Scientist: A tryptophan stands out at this site, on a target helix with binder phenylalanines gathered around it. The target is a glycosidase from Acetobacteraceae: MPKEAQTSPPACHAPHGTVPAPAPRRPSRRAARLLPLLLAAPLLLAPPAAAKETFTTLSAYSANDPKLIHQFEKWLGCPVPHLMVFTDQASWEGIGWPQWFIDQFRGLNKPVLWSVAMIPRHSSLKAAASGAYNRYYVTAAQALAKTKPWPDGTIKVRLGWEMNGDWFPWAARGKEKDFVATFRHIVDAFRSVSDKFRFEWNINYGEAMDPLKAYPGDSYVDVIGMDFYWKHQYLPNDPVKAFEAIRDNRYGLRFIEDFAAQRGKPTAYSEWGIQGDNAGPFIQLFRDWVGRHNVLYTNYWNHDADYQGQLSSGRWPDSEAAFREAFCPVPGGPAGISRGP

The starting design is a 93-residue minibinder: MRKVDLFKKALKIGDGDVEKFKEYMKKHFPEFTEEQKDLFYKHYLETPEPFLAFFLTQFGLIDLDNPEDRKELEELVEESLKDVKEIKKRLGE

The two are predicted to dock like this:
């Protein structure tokens, strides 16, 4: 019987075949090639910020411990612009009461991606889909609505992550309608409290289940997320081939970016990890991938529970250097990826 | 003595006095900081039901997959609601 709280999501498993989809060619330039006759309407021109950079923020999961986030920043050489925090998953009362985690991370004075469990293990999606537990979602929202917003004024919440696997109580295979109904209940409850909330729908890369059967609909989803890990027991040890396998899997990086682009929604990579000192090229390919797509945020799994990928360890100096170069290119600046228009 | 029994005793010893609660907690739960113990007691007095469910499960004092532990939590919450009500009445709250 496990003693620890269920704050550590399980690792991803074997990849499967890929769905062929072309990478979206997103024009990144704002070359307004209007006819010369429109030059006399200067008030229609975008302000100086119309060509502003896009920025994907980076943070880490470090055992849900604010002291370990500070150590990660010190190791990286850059402050993280946001946090990812798991709230309680063990009970309905705990789901409805995120206050302890709010208090623990409040002193860092950073916006948070809140990973909120949909149900506890001793409950069911069927019970939650009936609406019987909606009061807990309302009380959770009342507490979370008071937290520091992101720079865009929103409070971001990840719900039901990796539901296409089989390890969380909200596993959706064979229960897709109940998953969708429960997701919608949570969103409706949160929106009844504040219009600041934004919601990430998230899948694990490479699972056999068709995750679109558990998609709650465009009006309920603001960010389309994916978790992925380079697991050497299932993927090539060559870093380029491993990245290509993850990218081109039927439910891999290309799939999630194509799905999101078709709906005009941003993506996020809320959990990812590598292992070994040969991961430099993999890290560089992922950085470049993020730079080519509309990715809002990503979080590295910097902890050796469930997946042994902690980078702030000294054991993988070449991979660690590549990670710092990719996500802390300006020492002291914000962790993440900046690209020009 | 189980850790849950030590925690229940800490709540009884406190009886509205955070310093008595913290002194007993320091002896039996040295892993927590003084700031954390202050927050535990504050949350116990303000919202005992969600706090107790959180604390007992998060720190492994009970397992809600066990029906006996679910019953133990329910009984503790019921007792604590009465105790906190009496404490607040005594303190003029």
């Amino acid at each position: 019987m496990p003693k620890e709280a269920q704050t550590s999501p399980p690792a991803c498993h074997a990849p499967h075949g890929t769905v062929p989809a072309p990478a979206p060619r997103r024009p990144s330039r704002r070359a307004a090639r209007l006819l010369p006759l429109l030059l006399a309407a200067p008030l229609l021109l975008a302000p100086p910020a119309a060509a502003k950079e896009t920025f994907t923020t980076l943070s880490a999961y470090s055992a849900n411990d604010p002291k370990l986030i500070h150590q990660f920043e010190k190791w990286l050489g850059c402050p993280v612009p946001h946090l990812m925090v798991f709230t309680d998953q063990a009970s309905w009362e705990g789901i409805g009461w995120p206050q302890w985690f709010i208090d623990q991370f409040r002193g860092l004075n950073k916006p948070v991606l809140w990973s909120v469990a949909m149900i506890p293990r001793h409950s069911s999606l069927k019970a939650a889909a009936s609406g019987a537990y909606n009061r807990y979602y309302v009380t959770a929202a009342q507490a979370l609505a008071k937290t520091k917003p992101w720079p865009d004024g929103t409070i971001k919440v990840r719900l039901g992550w990796e539901m296409n696997g089989d390890w969380f109580p909200w596993a959706a295979r064979g229960k897709e309608k109940d998953f969708v109904a429960t997701f919608r209940h949570i969103v409706d409850a949160f929106r009844s409290v504040s219009d600041k909330f934004r919601f990430e729908w998230n899948i694990n890369y490479g699972e056999a289940m068709d995750p679109l059967k558990a998609y709650p609909g465009d009006s309920y989803v603001d960010v389309i997320g994916m978790d992925f890990y380079w697991k050497h027991q299932y993927l090539p040890n060559d870093p380029v081939k491993a990245f290509e396998a993850i990218r081109d899997n039927r439910y891999g990086l290309r799939f999630i970016e194509d799905f999101a682009a078709q709906r005009g929604k941003p993506t996020a990579y809320s959990e990812w990890g590598i292992q070994g000192d040969n991961a430099g090229p993999f890290i560089q390919l992922f950085r470049d991938w993020v730079g080519r797509h509309n990715v809002l945020y990503t979080n590295y799994w910097n902890h050796d529970a469930d997946y042994q990928g902690q980078l702030s360890s000294g054991r993988w100096p070449d991979s660690e250097a590549a990670f710092r170069e990719a996500f802390c290119p300006v020492p002291g600046g914000p962790a993440g990826i900046s690209r020009g228009p | 003595m189980r850790k849950v029994d030590l925690f229940k005793k800490a709540l009884k010893i406190g009886d509205g006095d955070v310093e008595k609660f913290k002194e007993y907690m320091k002896k039996h739960f040295p892993e927590f900081t003084e700031e954390q113990k202050d927050l535990f007691y504050k949350h116990y007095l303000e919202t005992p039901e969600p706090f107790l469910a959180f604390f007992l499960t998060q720190f492994g004092l009970i397992d809600l997959d066990n029906p006996e532990d679910r019953k133990e939590l329910e009984e503790l919450v019921e007792e604590s609601l009465k105790d906190v009500k009496e404490i607040k009445k005594r303190l003029g709250e």

Colleague: Every structure and outcome here is a model's prediction rather than a measurement, and real binding may differ.

Scientist: Each step alters the running best binder, initially the starting design. Does p.Phe51Met bring about stronger binding?

Colleague: No, predicted binding weakens. Binder Phe51, in helix 4, rests against target Trp97, and with methionine no reliable bound arrangement emerges. A flexible chain may be a poor substitute for a ring beside that tryptophan.

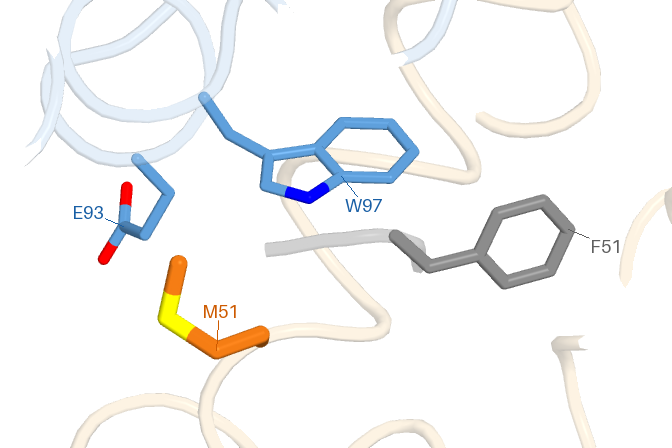
The p.Phe51Met variant is laid onto the earlier pose near target Glu93 and Trp97, with the old side chain gray, the new orange and target residues blue. These views use one predicted model apiece and draw its polar contacts as dashes; a bond that most other predictions lack is treated as absent in the text.

Scientist: What verdict would you give p.Phe54Leu?

Colleague: Unfavourable; modelled binding goes down. From helix 4, Phe54 reaches target Asp88, Trp97, Trp100 and Phe101. The leucine version has no convincing placement, perhaps because the smaller side chain cannot span this largely aromatic patch.

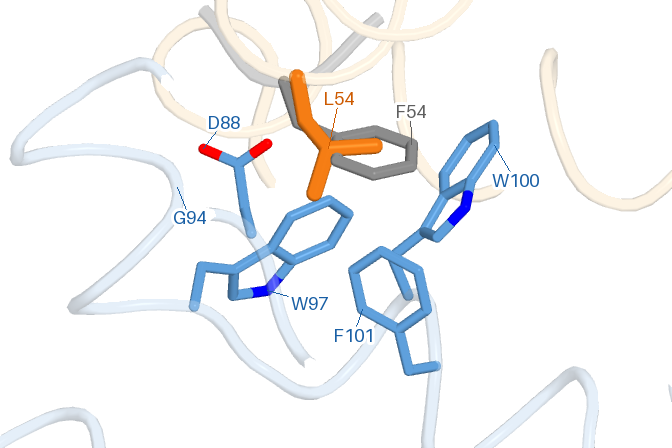
The p.Phe54Leu swap is shown with target Asp88, Gly94, Trp97, Trp100 and Phe101.

Scientist: Would p.Phe59Ile be worth keeping?

Colleague: No, binding is expected to decline. Phe59, also in helix 4, lies against target Trp100, and isoleucine leaves the docking uncertain. Both are hydrophobic, so the ring's size or flatness probably matters.

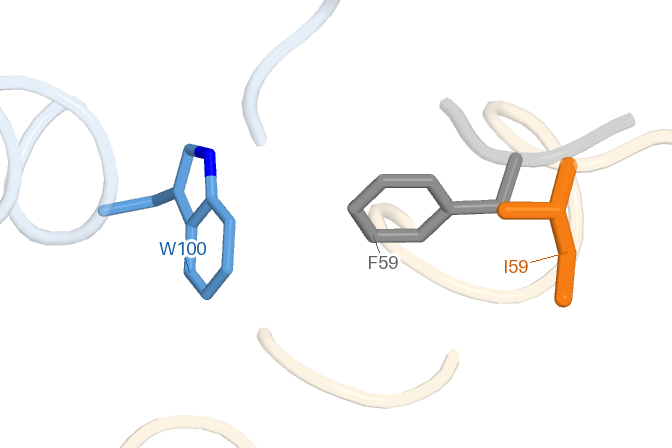
The p.Phe59Ile swap appears beside target Trp100.

Scientist: Imagine a version differing only by p.Pro50Ser. How would its affinity compare?

Colleague: Predicted affinity is lower. Pro50 meets target Trp97 from early in helix 4, whereas the serine version cannot be placed with confidence. Proline may supply both a nonpolar surface and a restrained backbone.

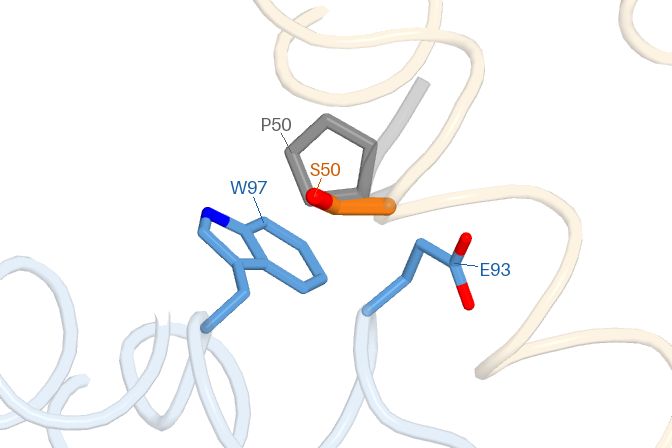
Target Glu93 and Trp97 are drawn around p.Pro50Ser.

Scientist: Does p.Gln58Arg do anything to binding?

Colleague: Yes, it strengthens predicted binding and joins the running best. Gln58 in helix 4 only grazes target Asp88 and Phe101, while arginine packs against Phe101, plausibly through its longer reach. The binder also shifts, bringing its Leu39 onto target Trp100.

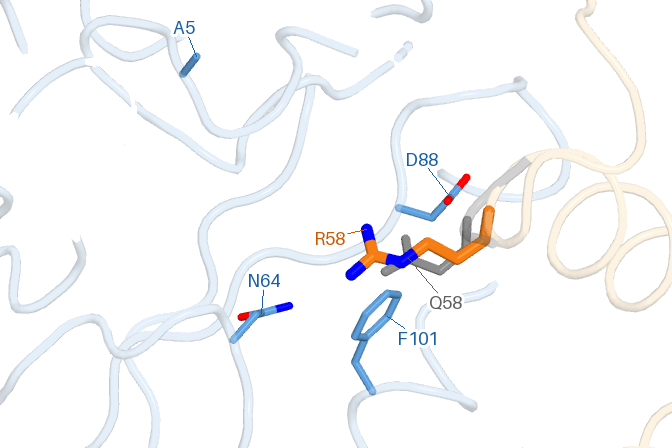
The p.Gln58Arg swap is shown with target Ala5, Asn64, Asp88 and Phe101.

Scientist: Does p.Lys37Leu give stronger binding than that new running best?

Colleague: No, computed binding weakens. Neither lysine nor leucine at this helix 3 position keeps contact with the target, so the contacts don't explain the loss.

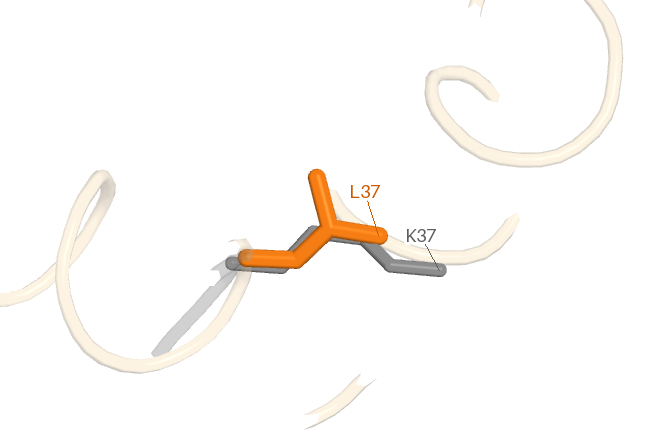
The p.Lys37Leu swap has no target residue close enough to draw.

Scientist: What is your verdict on p.Pro50Leu?

Colleague: Unfavourable; predicted binding drops. Binder Pro50 now touches target Glu93 and Trp97, as does leucine. Elsewhere, binder Leu39 moves from target Trp100 to Asp103, and binder Leu64 loses target His122. Binder Phe59 gains packing on target Trp100, and binder Glu49 escapes the like charge of target Glu93, apparently without compensating. With serine also losing, I suspect proline's shape matters more than hydrophobicity alone.

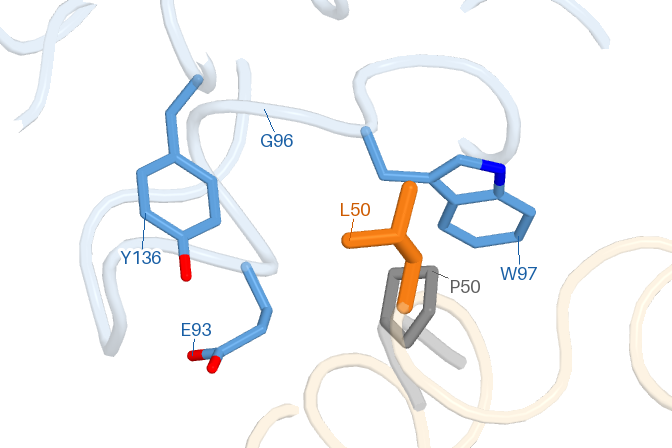
The p.Pro50Leu swap appears with target Glu93, Gly96, Trp97 and Tyr136.

Scientist: Would p.Thr47Asp + p.Glu93Leu be worth adopting?

Colleague: No, modelled binding declines. Binder Thr47, in a loop, brushes target Trp97, while aspartate makes no lasting contact. The binder's own Glu93, its last residue, has no steady contact before or after replacement. These small changes don't reveal which swap is responsible.

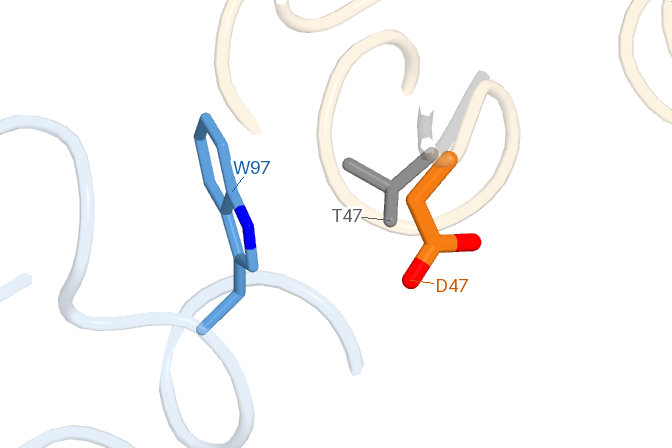
The p.Thr47Asp swap is shown near target Trp97.

Scientist: Suppose the running best carries p.Phe51Leu + p.Arg58Leu. How does affinity compare?

Colleague: It is predicted to be far lower. These helix 4 swaps remove the ring on target Trp97 and the arginine on target Phe101, and no dependable complex emerges. Leucine may fit neither spot, but this step cannot separate the effects.

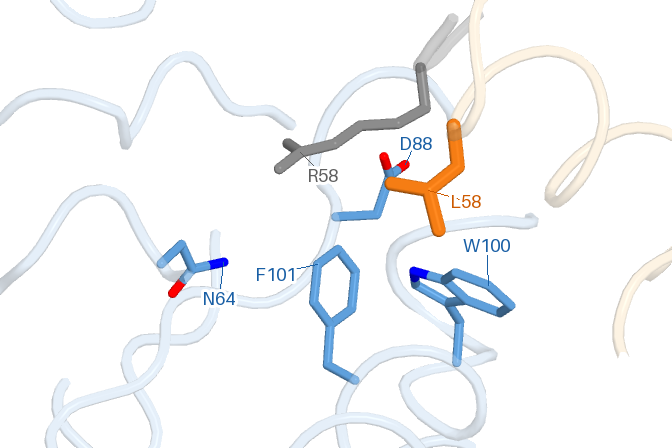
The p.Arg58Leu swap is overlaid on the earlier pose with target Asn64, Asp88, Trp100 and Phe101.

Scientist: Does p.Glu34Asp + p.Phe40Met affect binding at all?

Colleague: Yes, it greatly strengthens predicted binding, and both helix 3 swaps carry forward alongside Arg58. Position 34 has no steady target contact either way, and Met40 takes over phenylalanine's packing on target Trp100. Binder Gln36 gains a hydrogen bond to target Gln104, binder Leu39 trades target Trp100 for Asp103, and binder Phe54 adds target Gly94. Flexible methionine may let the surfaces settle together, though neither swap can take the credit alone.

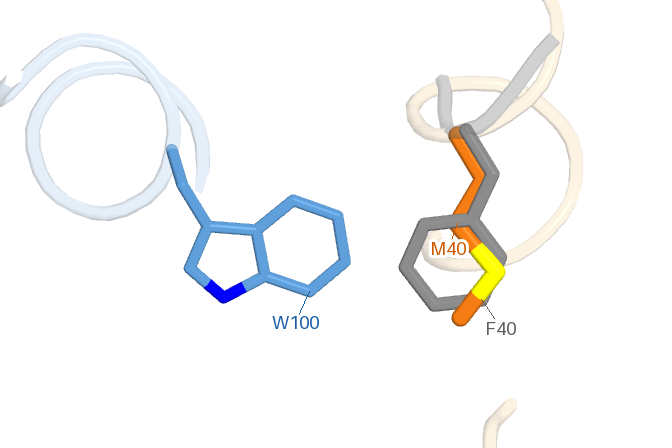
The p.Phe40Met swap appears beside target Trp100.

Scientist: Does p.Gln36Ile bring stronger binding from there?

Colleague: No, modelled binding weakens sharply. Isoleucine keeps this helix 3 position against target Trp100, but its side chain cannot hydrogen-bond to target Gln104. Binder Leu39 regains target Trp100, yet that packing seems a poor exchange for the polar link.

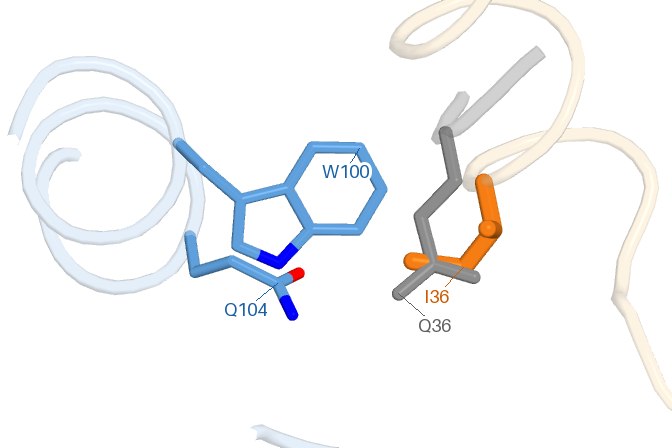
Target Trp100 and Gln104 are drawn around p.Gln36Ile.

Scientist: How would you judge p.Phe54Tyr?

Colleague: Very unfavourable; predicted binding falls a long way. Tyrosine retains phenylalanine's contacts with target Asp88, Gly94, Trp97, Trp100 and Phe101, but Leu64, in a binder loop, loses target Ser91 and His122. The added hydroxyl may be costly to bury or may nudge the binder; the local contacts don't settle it.

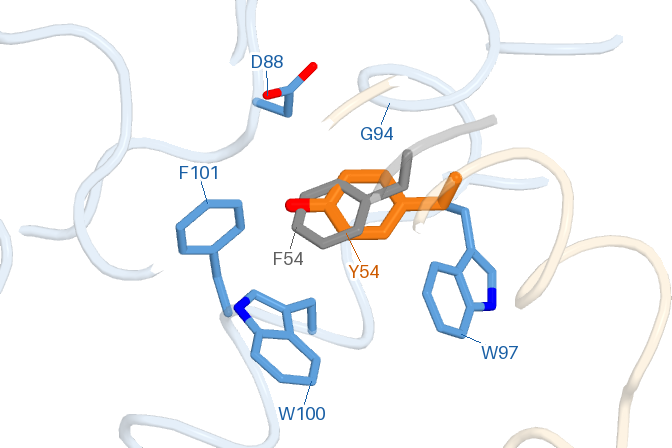
The p.Phe54Tyr swap is shown among target Asp88, Gly94, Trp97, Trp100 and Phe101.

Scientist: Would p.Phe54Gln + p.Asp65Met be worth keeping?

Colleague: No, expected binding declines steeply, with no trustworthy docking. Binder Asp65 only skims target His122 from a loop, whereas binder Phe54 sits among the target's aromatic rings. Polar glutamine there is the likelier cause, given the other losses at position 54, but it isn't tested alone.

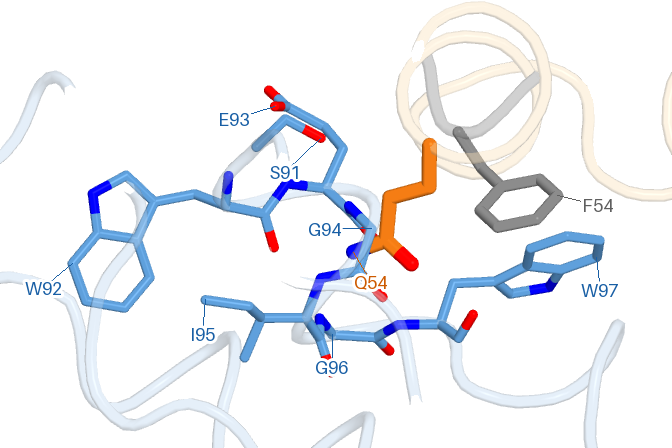
The p.Phe54Gln swap is overlaid on the earlier pose beside target residues Ser91 through Trp97.

Scientist: Picture the running best with p.Phe51Val + p.Ala53Tyr. Where would its affinity stand?

Colleague: Much lower, by prediction, and the binder's placement becomes unclear. In helix 4, Phe51 lies on target Trp97 and Ala53 on target Glu93. Valine could leave a gap, tyrosine could crowd its neighbours, or both.

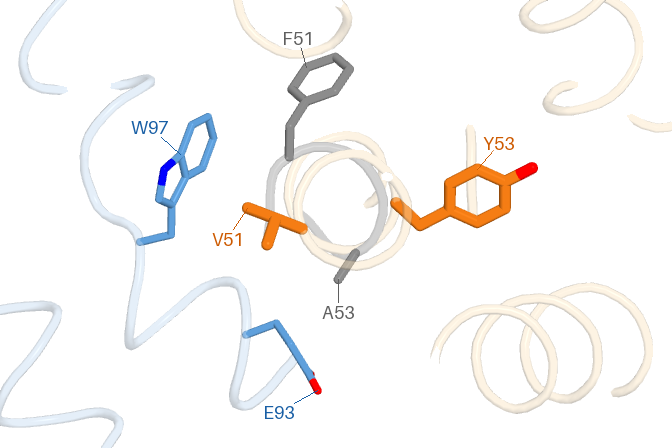
The p.Phe51Val + p.Ala53Tyr variant is laid onto the earlier pose with target Glu93 and Trp97.

Scientist: Does p.Met40Phe + p.Phe51Met change binding?

Colleague: Yes, it weakens computed binding. The restored Phe40 still meets target Trp100, but binder Met51 leaves target Trp97 and only grazes Gln99 and Trp100. The binder shifts, and its Lys42 forms a salt bridge with target Asp103 while nearing the like-charged target Arg106. Binder Gln36 loses its bond to target Gln104, and binder His43 and Ala53 come off target Trp97 and Glu93, respectively. Either swap could drive this rearrangement.

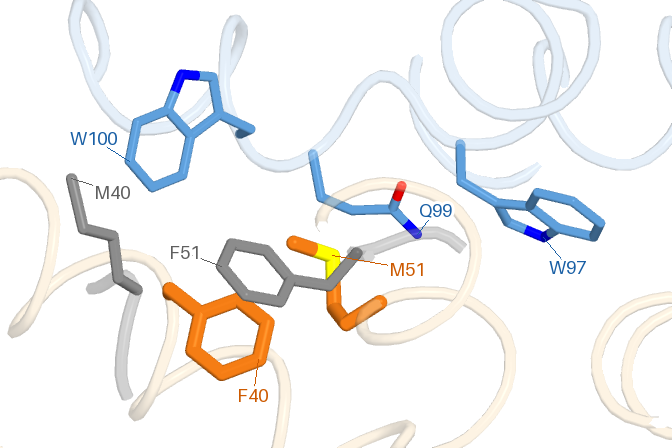
The p.Met40Phe + p.Phe51Met swaps appear with target Trp97, Gln99 and Trp100.

Scientist: Does p.Gln36Leu + p.His43Arg produce stronger binding?

Colleague: No, predicted binding is far weaker, with no well-defined complex. In helix 3, Gln36 hydrogen-bonds to target Gln104, while His43 bonds to target Asp103 and lies against Trp97 and Gln99. Leucine cannot make the first bond, and arginine, although its charge suits aspartate, may not fit where the compact ring does. Their shares of the loss are unknown.

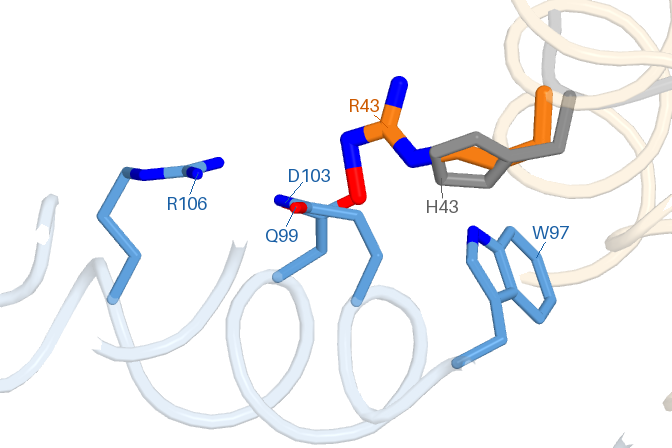
The p.His43Arg swap is shown with target Trp97, Gln99, Asp103 and Arg106.

Scientist: What verdict does p.Arg58Gln get?

Colleague: Strongly unfavourable; modelled binding drops sharply. In the running best, Arg58 packs against target Asp88 and Phe101 and forms a salt bridge with Asp88. Shorter, neutral glutamine merely brushes those residues and target Ala90. This reversal isolates arginine's contribution, which probably combines reach and charge.

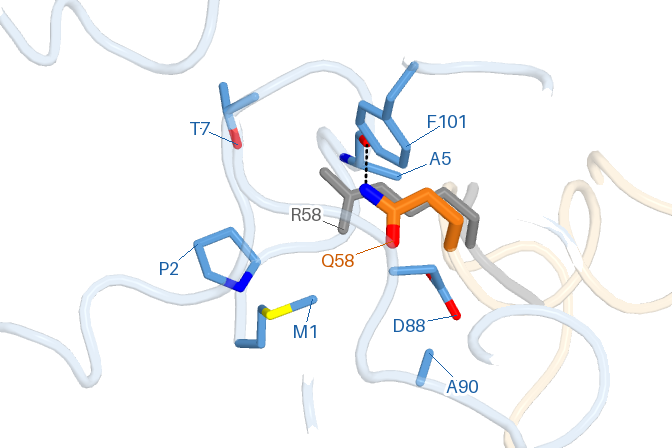
The p.Arg58Gln swap appears with target residues including Asp88, Ala90 and Phe101.

Scientist: Which design comes out best overall?

Colleague: The one carrying p.Glu34Asp + p.Phe40Met + p.Gln58Arg. It is predicted to bind far better than the start, with a confidently modelled interface: MRKVDLFKKALKIGDGDVEKFKEYMKKHFPEFTDEQKDLMYKHYLETPEPFLAFFLTRFGLIDLDNPEDRKELEELVEESLKDVKEIKKRLGE

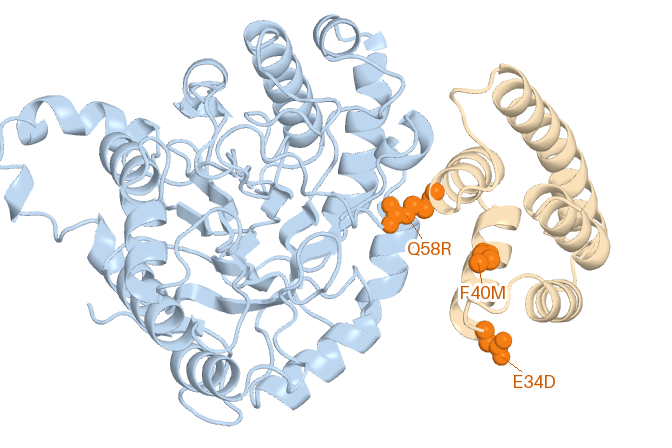
The whole final complex shows the target in pale blue, the binder in pale orange and side chains that differ from the start as orange spheres.

Scientist: So what does this target want from a binder?

Colleague: The predictions favour closely fitted packing over target Trp97, Trp100 and Phe101. Binder Phe54 sits at the centre, with Pro50 and Phe51 covering the first tryptophan and Met40 and Phe59 the second, although Met40's gain is seen only together with Asp34. At the edges, binder Ala53 meets target Glu93, binder Leu39 meets target Asp103, and binder Leu64 meets target Ser91 and His122.

Around that patch, they favour matched polar partners: a long, positive Arg58 for target Asp88, and a hydrogen-bonding Gln36 for target Gln104. Binder His43 similarly pairs with target Asp103, though it is never changed alone. They argue against replacing the proline, trading those polar groups for hydrophobic ones, exchanging the helix 4 interface phenylalanines for non-aromatic side chains, or adding even a hydroxyl to binder Phe54.